Scientist: This site on a putative ester cyclase from Roseococcus offers mostly small or nonpolar side chains: alanines and glycines along a helix, flanked by loops containing proline, isoleucine and threonine. How does a minibinder grip a surface with so few charges to pair with?

The target sequence is: MQETQRNMALIRKVYEVGFTAGDIDIMDEVFAENYVCRFPGLPPIIGFAACKAAIGGFLTAFPARYTVEHLLGDGDRVVCRWSAVGSHEGPFTDLTDPSRTYAATHRPVTFSATDIYRFENGKVAEEWNSIDECGLLFQIGALVRPD

The starting binder is: RRRDDDDDDDERLFAAFLRWLAAIFKNNGMSKDDFKKAADEQLKYAEDNGVSDDVIDSYLELADELLK

This is the structural model for those sequences.
């Protein structure tokens, strides 16, 4: 119970203090060296260095203000629903087609995710990430509605 | 260790991931040493999860190419 509450507080701090300020170094105190981030239908991103690079690239592409809307904890799991309001200010590379990097469009963006974090020894060891990348691609004009 | 339909899927997915990782490191101005470290961590994951030697060899060749 007390450890779960501490884990929840760490996740809130990551988004509302760290990522909101563009401070990727918050990850050094919250995420483990063996951190794995999983996405639907894709191979996971393995290890702290790769995950930090991926998240750092995303924060550079989409500087935003993050708000934690729902935060739930049970045992070593934290579930976080967050939303963000920002703009497209840096290159964004699509994981599903890495040949495509979208230069800054300066368009406003809103995005959200519901993520699950598994803690181990006081740090995030595993994450299931549900970010709506398709919605971001529509907002920056990289995808167009079919007729 | 054997080549089959899972090997073809593995090769495609790991190659896409490695190309994506290289793009992210390049766009963020991160060093080739940092990319190599991240690629080595992904390789260890592949080995630990029974990915075939042929897929691992393809991964290493692609990683060397992307480091150029």
């Amino acid at each position: 119970m007390q450890e779960t509450q501490r884990n929840m507080a760490l996740i809130r701090k990551v988004y509302e203090v760290g990522f909101t300020a563009g401070d990727i170094d918050i990850m050094d105190e919250v995420f483990a060296e063996n951190y794995v981030c999983r996405f639907p239908g894709l191979p996971p991103i393995i290890g702290f260095a790769a995950c930090k690079a991926a998240i750092g690239g995303f924060l550079t592409a989409f500087p935003a203000r993050y708000t934690v809307e729902h935060l739930l904890g049970d045992g070593d799991r934290v579930v976080c629903r967050w939303s963000a309001v920002g703009s497209h200010e840096g290159p964004f590379t699509d994981l599903t087609d890495p040949s495509r990097t979208y230069a800054a469009t300066h368009r406003p963006v809103t995005f959200s995710a519901t993520d699950i974090y598994r803690f181990e020894n006081g740090k995030v060891a595993e994450e299931w990430n549900s970010i709506d990348e398709c919605g971001l691609l529509f907002q920056i004009g990289a995808l167009v509605r079919p007729d | 260790r054997r080549r089959d339909d899972d090997d073809d899927d593995d090769e495609r997915l790991f190659a896409a991931f490695l190309r994506w990782l290289a793009a992210i490191f390049k766009n963020n101005g991160m060093s080739k040493d940092d990319f190599k470290k991240a690629a080595d961590e992904q390789l260890k994951y592949a080995e630990d999860n029974g990915v075939s030697d042929d897929v691992i060899d393809s991964y290493l060749e692609l990683a060397d190419e992307l480091l150029k």

Colleague: It has to rely on nonpolar fit and well-placed hydrogen bonds. Initially, the binder's first helix sets Trp20 among target Ile45, Ala54, Thr93, Leu95 and Pro98, while its second helix meets target Pro44, Ile46 and Ala50. All the structures and binding effects we discuss are computed predictions, not measurements.

Scientist: Is Ala38→Phe + Gln42→Asp something I'd regret ordering, binding-wise?

Colleague: Probably; predicted binding gets worse. In the second helix, Ala38 rests against target Ala50, and Gln42 hydrogen-bonds to the backbone of target Pro44. The mutant cannot be placed reliably, so crowding by phenylalanine and loss of glutamine's hydrogen-bond donor are only possibilities. The starting design remains the running best.

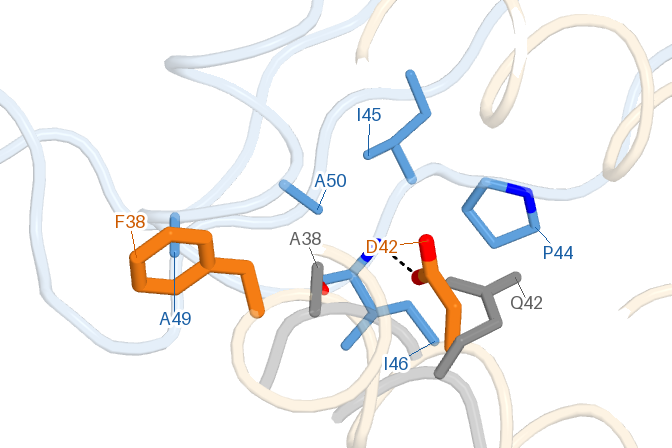
Gln42→Asp and Ala38→Phe, with old side chains in gray, new ones in orange, and target Pro44, Ile46 and Ala50 in blue. Each close-up shows one of several predicted models, with close polar atoms joined by dashes; the text follows the consensus of the predictions, so the two can differ.

Scientist: Sort Phe14→Tyr + Glu41→Leu into one of three bins: stronger binder, weaker binder, or no change.

Colleague: Stronger binder, as modelled. In the first helix, Phe14 has no steady partner, whereas tyrosine meets target Pro43. In the second, Glu41 only grazes target residues 46 to 49, whereas leucine settles against Ile46, plausibly a better match for that nonpolar side chain. Binder Tyr45 also gains a hydrogen bond to target Arg38. Either change could be responsible, and both carry forward.

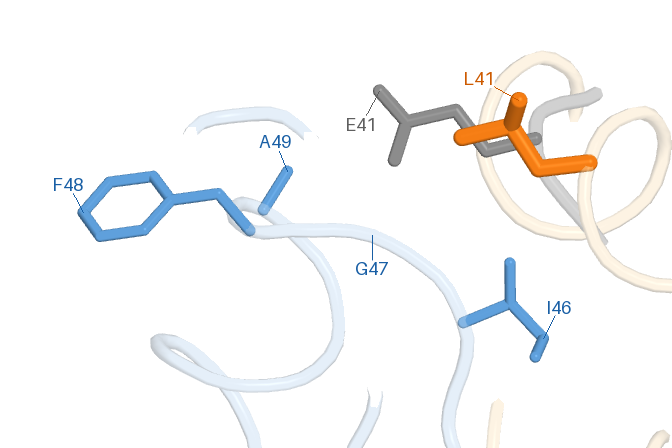
Glu41→Leu beside target Ile46, Gly47, Phe48 and Ala49.

Scientist: Verdict on Tyr14→Glu + Ile24→Ser?

Colleague: Detrimental, by prediction, so neither is kept. Tyr14 and Ile24, both in the first helix, cover target Pro43 and Ala53 respectively. No trustworthy arrangement emerges for the mutant, though charged or small polar replacements would seem poorly suited to those hydrocarbon surfaces.

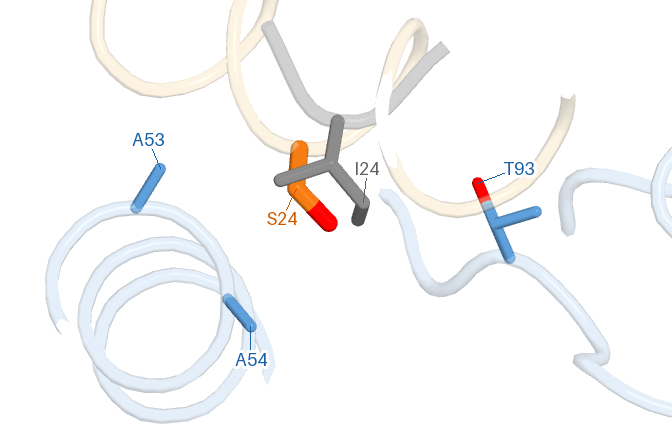
Ile24→Ser with target Ala53, Ala54 and Thr93.

Scientist: Rate Phe17→Tyr + Asn27→Gln: helps, hurts, or neutral?

Colleague: It helps predicted binding, and both first-helix changes join the running best. Phe17 touches target Pro43, Pro44, Ile45 and Leu95; tyrosine retains only Ile45. Asn27 hardly reaches target Thr93, but the longer glutamine hydrogen-bonds to it. Binder Leu21 and Phe25 pick up target Ala50 and Ala49, while binder Trp20 loses Thr93. The benefit may come partly from the helix settling differently.

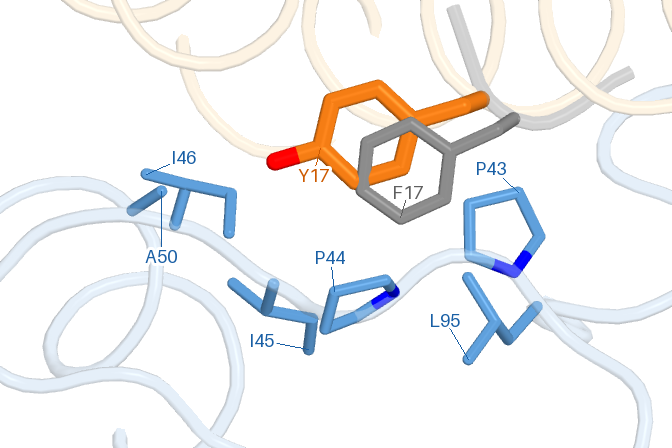
Phe17→Tyr among target Pro43, Pro44, Ile45, Ile46 and Leu95.

Scientist: Would Tyr17→Trp + Gln42→His make the binder better?

Colleague: Probably not; it looks far worse in the prediction and is dropped. Tryptophan keeps target Ile45, adds Pro43 and hydrogen-bonds to the Pro44 backbone. However, histidine loses Gln42's bond to that backbone and only skims the loop, and binder Phe25 leaves target Ala49. The larger ring's new contacts apparently cannot compensate.

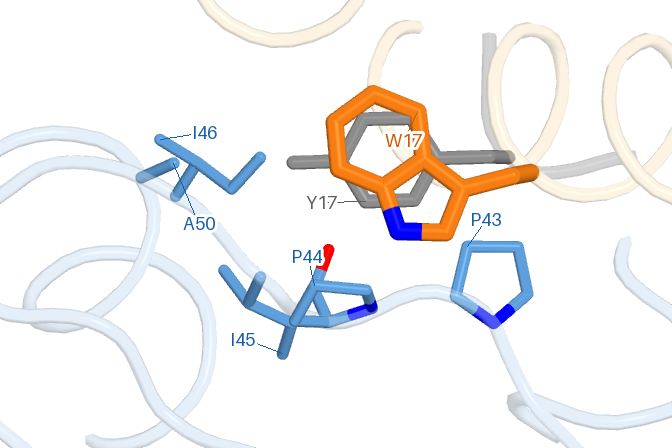
Tyr17→Trp near target Pro43, Pro44 and Ile45.

Scientist: Would I regret ordering Arg19→Lys?

Colleague: Not really; predicted binding is about the same. Either long, positive side chain leans from the first helix onto target Pro98, which may explain the tolerance. Binder Leu21, Phe25 and Leu41 lose their contacts without evident cost. The running best keeps Arg19.

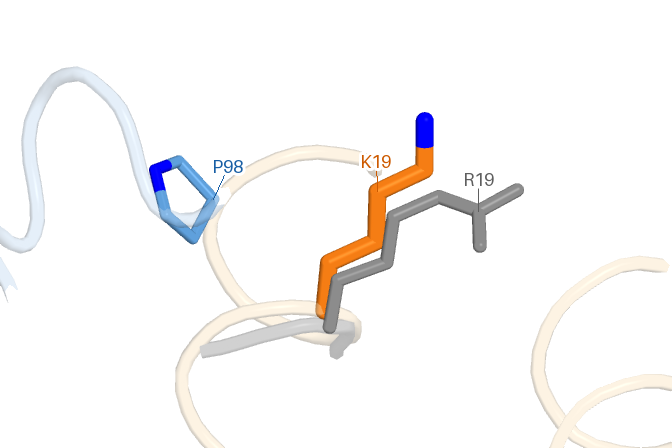
Arg19→Lys beside target Pro98.

Scientist: Which bin for Asn28→Met: stronger, weaker, or no change?

Colleague: Stronger, the prediction says, and Met28 carries forward. Asparagine, late in the first helix, touches target Ala53; methionine keeps that contact and extends to Gly56. Glycine leaves the target helix's surface exposed, and a flexible, nonpolar side chain probably covers it better than a short amide that prefers water.

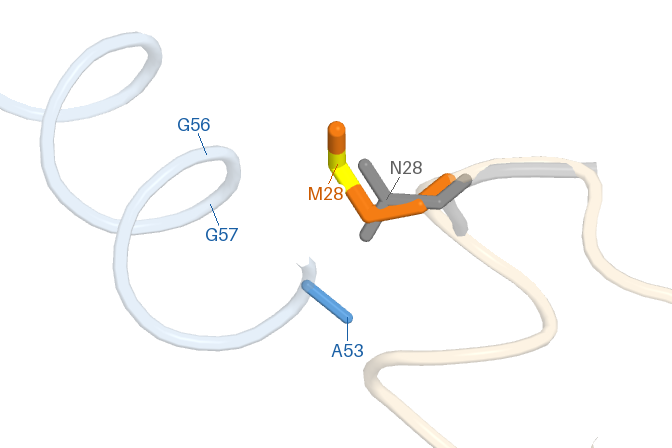
Asn28→Met with target Ala53, Gly56 and Gly57.

Scientist: Your verdict on Leu41→Ile?

Colleague: Detrimental to computed binding, so Leu41 stays. Both isomers contact target Ile46, and the contacts alone don't explain the difference. Isoleucine branches nearer the backbone, which may suit the helix or the local fit less well.

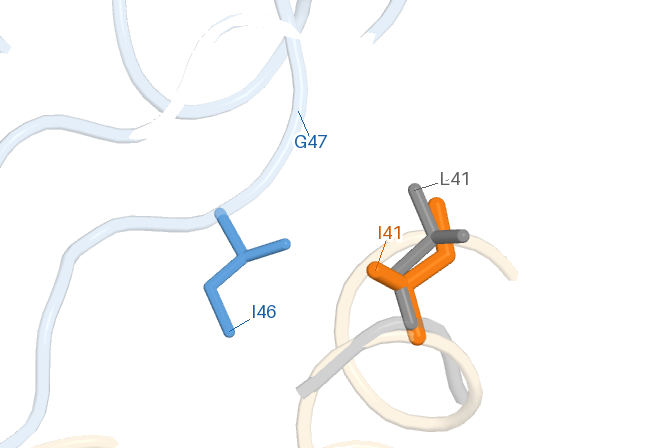
Leu41→Ile next to target Ile46 and Gly47.

Scientist: Does Ala16→Phe + Gln27→Tyr help, hurt, or do neither?

Colleague: It hurts predicted binding badly, and both are discarded. Ala16, in the first helix, sits against target Pro98, whereas phenylalanine merely brushes Thr96 and Pro98. Gln27 has only glancing contacts in the running best, while tyrosine lies against target Gly57, Thr60 and Pro91. One ring or both may be too bulky for the surrounding fit.

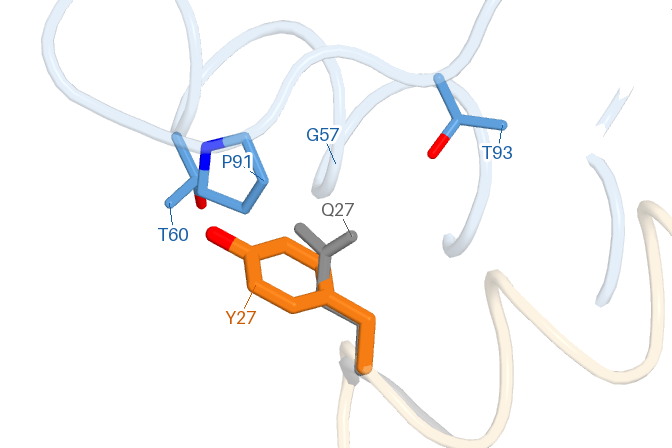
Gln27→Tyr among target Gly57, Thr60, Pro91 and Thr93.

Scientist: Would Leu13→Ala + Leu41→Tyr improve the binder?

Colleague: Probably not; modelled binding is far worse, so both leucines remain. Position 13, in the first helix, still touches target Pro43, position 41 still touches target Ile46, and binder Gln27 even gains target Pro91. That leaves the drop unexplained, although alanine may cover the proline less fully, or tyrosine may fit awkwardly.

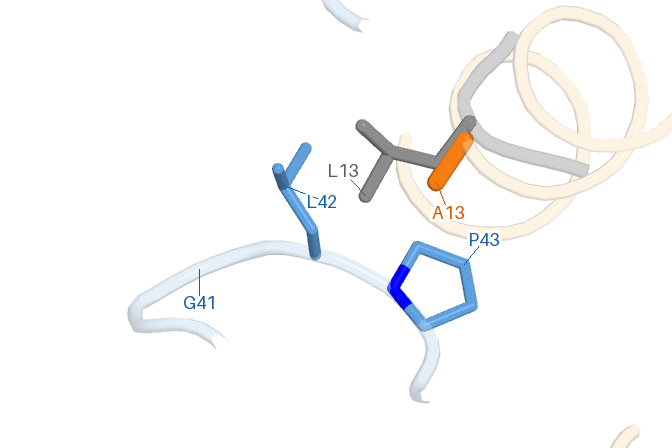
Leu13→Ala beside target Gly41, Leu42 and Pro43.

Scientist: Is Met28→Phe + Leu41→Ala an order I'd regret?

Colleague: Probably; expected binding falls sharply, and the running best stands. Phenylalanine lies over target Gly56 and Gly57, giving up methionine's contact with Ala53. Ala41 still meets target Ile46, but with a much smaller side chain. Either change could loosen the nonpolar fit.

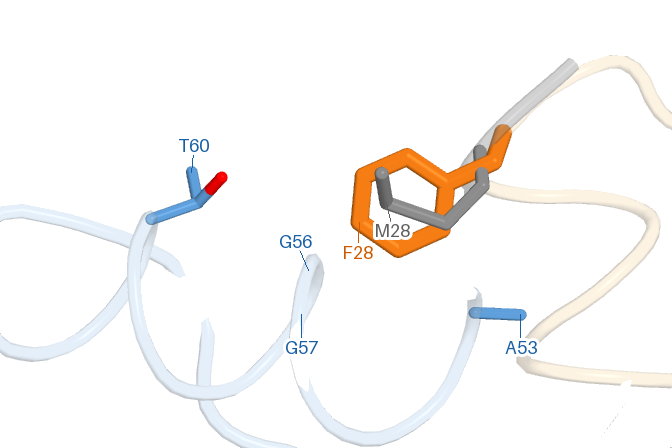
Met28→Phe with target Ala53, Gly56, Gly57 and Thr60.

Scientist: Sort Ile24→Val + Tyr45→Ala: stronger, weaker, or no change?

Colleague: Essentially no change in predicted binding. Valine preserves the contact with target Ala53. In the second helix, alanine keeps target Ile46 but loses tyrosine's contact with Pro44 and hydrogen bond to Arg38, while binder Trp20 regains target Thr93. The Arg38 bond therefore seems dispensable, unless something offsets its loss. Neither change is adopted.

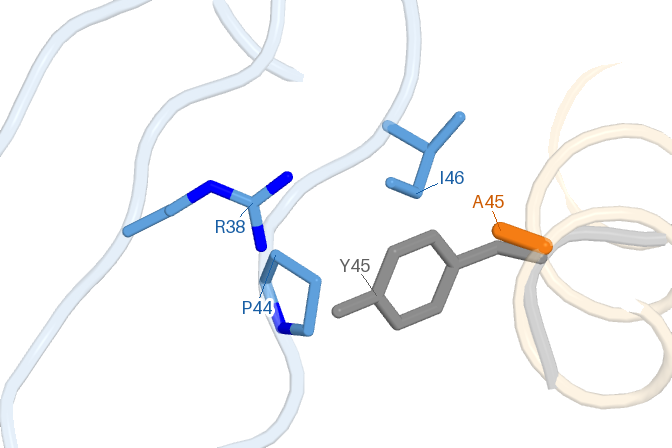
Tyr45→Ala near target Arg38, Pro44 and Ile46.

Scientist: Verdict on Tyr14→Ala + Leu21→Glu?

Colleague: Strongly detrimental, as computed, so neither carries forward. Alanine loses Tyr14's hold on target Pro43, and glutamate scarcely reaches target Ala50, which Leu21 covers from the first helix. Binder Tyr17 and Arg19 also lose contacts, though Trp20 and Met30 gain some. Removing a ring while putting charge beside a nonpolar patch may shift the interface.

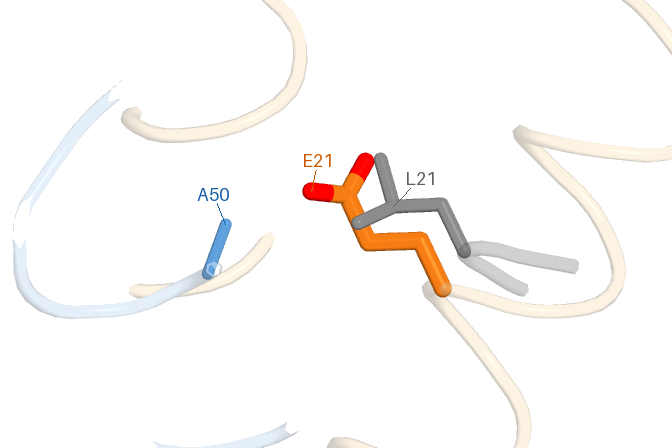
Leu21→Glu beside target Ala50.

Scientist: Rate Tyr14→Gly + Leu41→Phe: helps, hurts, or neutral?

Colleague: It hurts greatly in the prediction and is set aside. Glycine abandons target Pro43, while phenylalanine keeps target Ile46 and adds Gly47. Binder Leu13 and Arg19 lose their proline contacts, Tyr17 trades target Ile45 for Pro98, Ala16 meets target Ser99, and Arg12 forms a salt bridge with target Asp97. This suggests a displaced first helix, perhaps loosened by glycine.

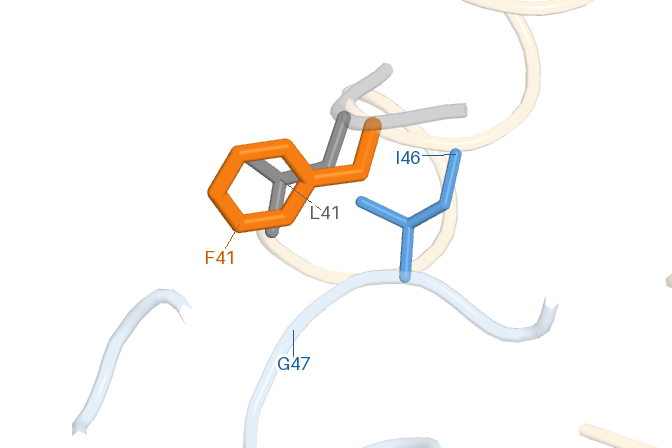
Leu41→Phe with target Ile46 and Gly47.

Scientist: Would Ala16→Asn + Trp20→Phe make the binder better?

Colleague: Probably, yes; predicted binding improves, and this becomes the running best. Asparagine keeps alanine's contact with target Pro98 and adds a hydrogen bond to the Thr96 backbone. Phenylalanine retains target Ala54, Leu95 and Pro98, exchanging Ile45 for Thr93. A short amide and a smaller ring may fit this loop more closely, but their contributions can't be separated.

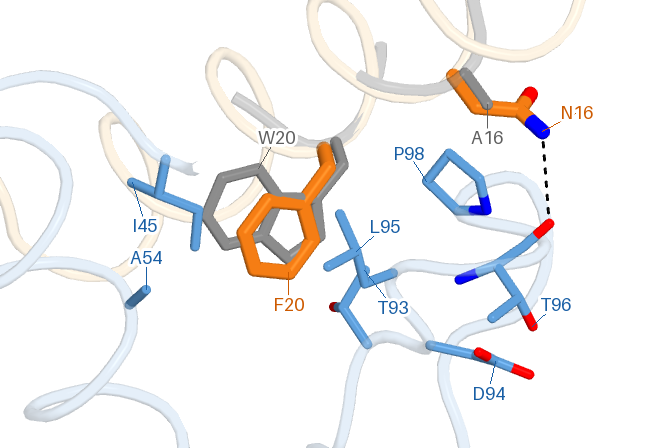
Trp20→Phe and Ala16→Asn among target Ala54, Thr93, Leu95, Thr96 and Pro98.

Scientist: Binding-wise, would I regret Tyr17→Phe + Phe20→Tyr?

Colleague: Probably; modelled binding weakens, so neither is kept. In the running best, Tyr17 hydrogen-bonds to the backbone of target Ile46. Phenylalanine loses that bond while still touching Ile45. Tyr20 keeps Phe20's partners and adds target Asp94, without a hydrogen bond. The mutant may be trading a satisfied hydroxyl for an unsatisfied one.

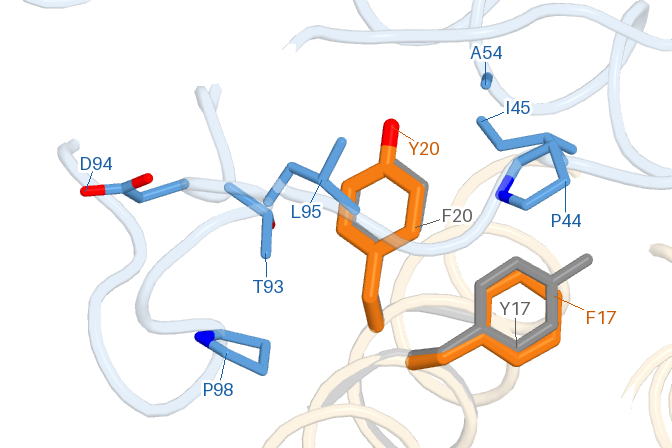
Phe20→Tyr and Tyr17→Phe with target Ile45, Ala54, Thr93, Asp94 and Leu95.

Scientist: Where does Gln42→Asn belong: stronger, weaker, or no change?

Colleague: Weaker, by prediction, so Gln42 stays. Asparagine preserves the hydrogen bond to the target's Pro44 backbone and adds contact with Ile46, but binder Tyr17 loses its bond to the Ile46 backbone. Perhaps the shorter amide reaches its partner only by disturbing the neighboring geometry.

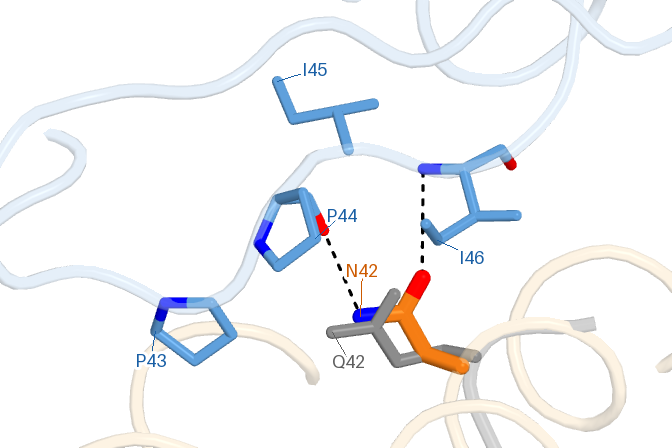
Gln42→Asn alongside target Pro43, Pro44, Ile45 and Ile46.

Scientist: And the verdict on Leu13→Arg + Tyr45→Met?

Colleague: Detrimental to expected binding, and both are dropped. Arginine still touches target Pro43, but brings charge to a nonpolar contact. Methionine keeps target Ile46 and loses Pro44, and binder Tyr17 again loses its backbone bond. Any of these could contribute.

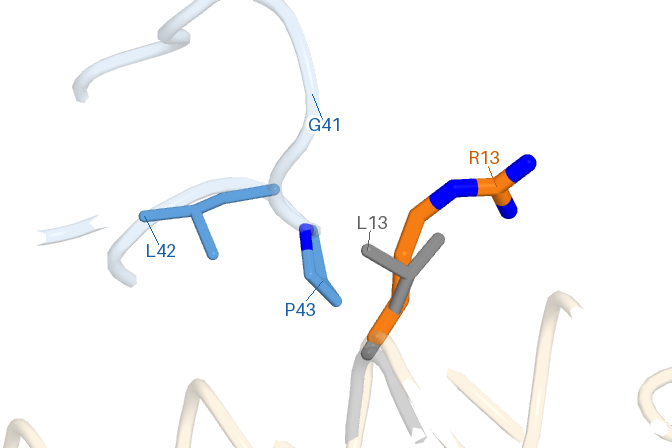
Leu13→Arg near target Gly41, Leu42 and Pro43.

Scientist: Which design is best overall?

Colleague: The one carrying Phe14→Tyr + Ala16→Asn + Phe17→Tyr + Trp20→Phe + Asn27→Gln + Asn28→Met + Glu41→Leu. It is predicted to bind far better than the start, with a confidently modelled interface.

Its sequence is: RRRDDDDDDDERLYANYLRFLAAIFKQMGMSKDDFKKAADLQLKYAEDNGVSDDVIDSYLELADELLK

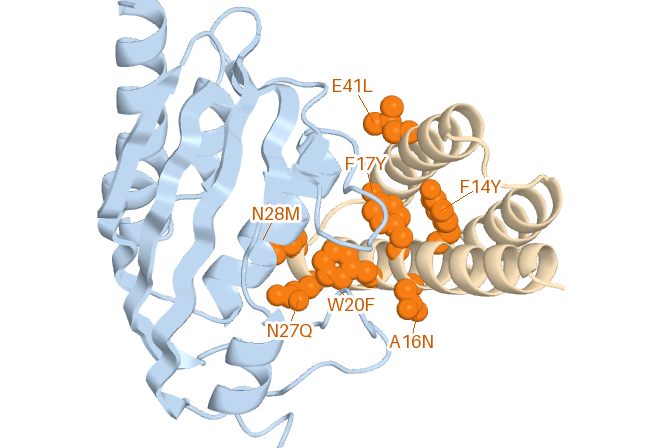
The whole final complex, with the target pale blue, the binder pale orange, and side chains that differ from the start as orange spheres.

Scientist: So what does this target want from a binder?

Colleague: The predictions favor closely fitted nonpolar contacts, mostly from the first helix. Binder Leu13 and Tyr14 cover target Pro43, and Phe20 sits between target Ala54 and the loop carrying Leu95. Binder Leu21, Ile24, Phe25 and Met28 cover the target helix around Ala50, Ala53 and Gly56. Single changes support flexible methionine over asparagine at 28, and leucine over isoleucine at 41, although Leu41 is not a steady contact in the final model.

They also favor polar groups that reach the target's backbone: binder Asn16 to Thr96, Tyr17 to Ile46, and Gln42 to Pro44. Only the preference for glutamine is isolated by a single change. There appears to be room for lysine at 19, or for valine at 24 together with alanine at 45.

The predictions disfavor charge at binder positions 13, 14 and 21, stripping the ring from 14, serine at 24, and new or larger rings at 16, 17, 27, 28, 38, 41 and 42. Those warnings come from paired changes, so each is tentative. On this surface, modelled binding seems to depend more on side-chain shape and reach than on added bulk.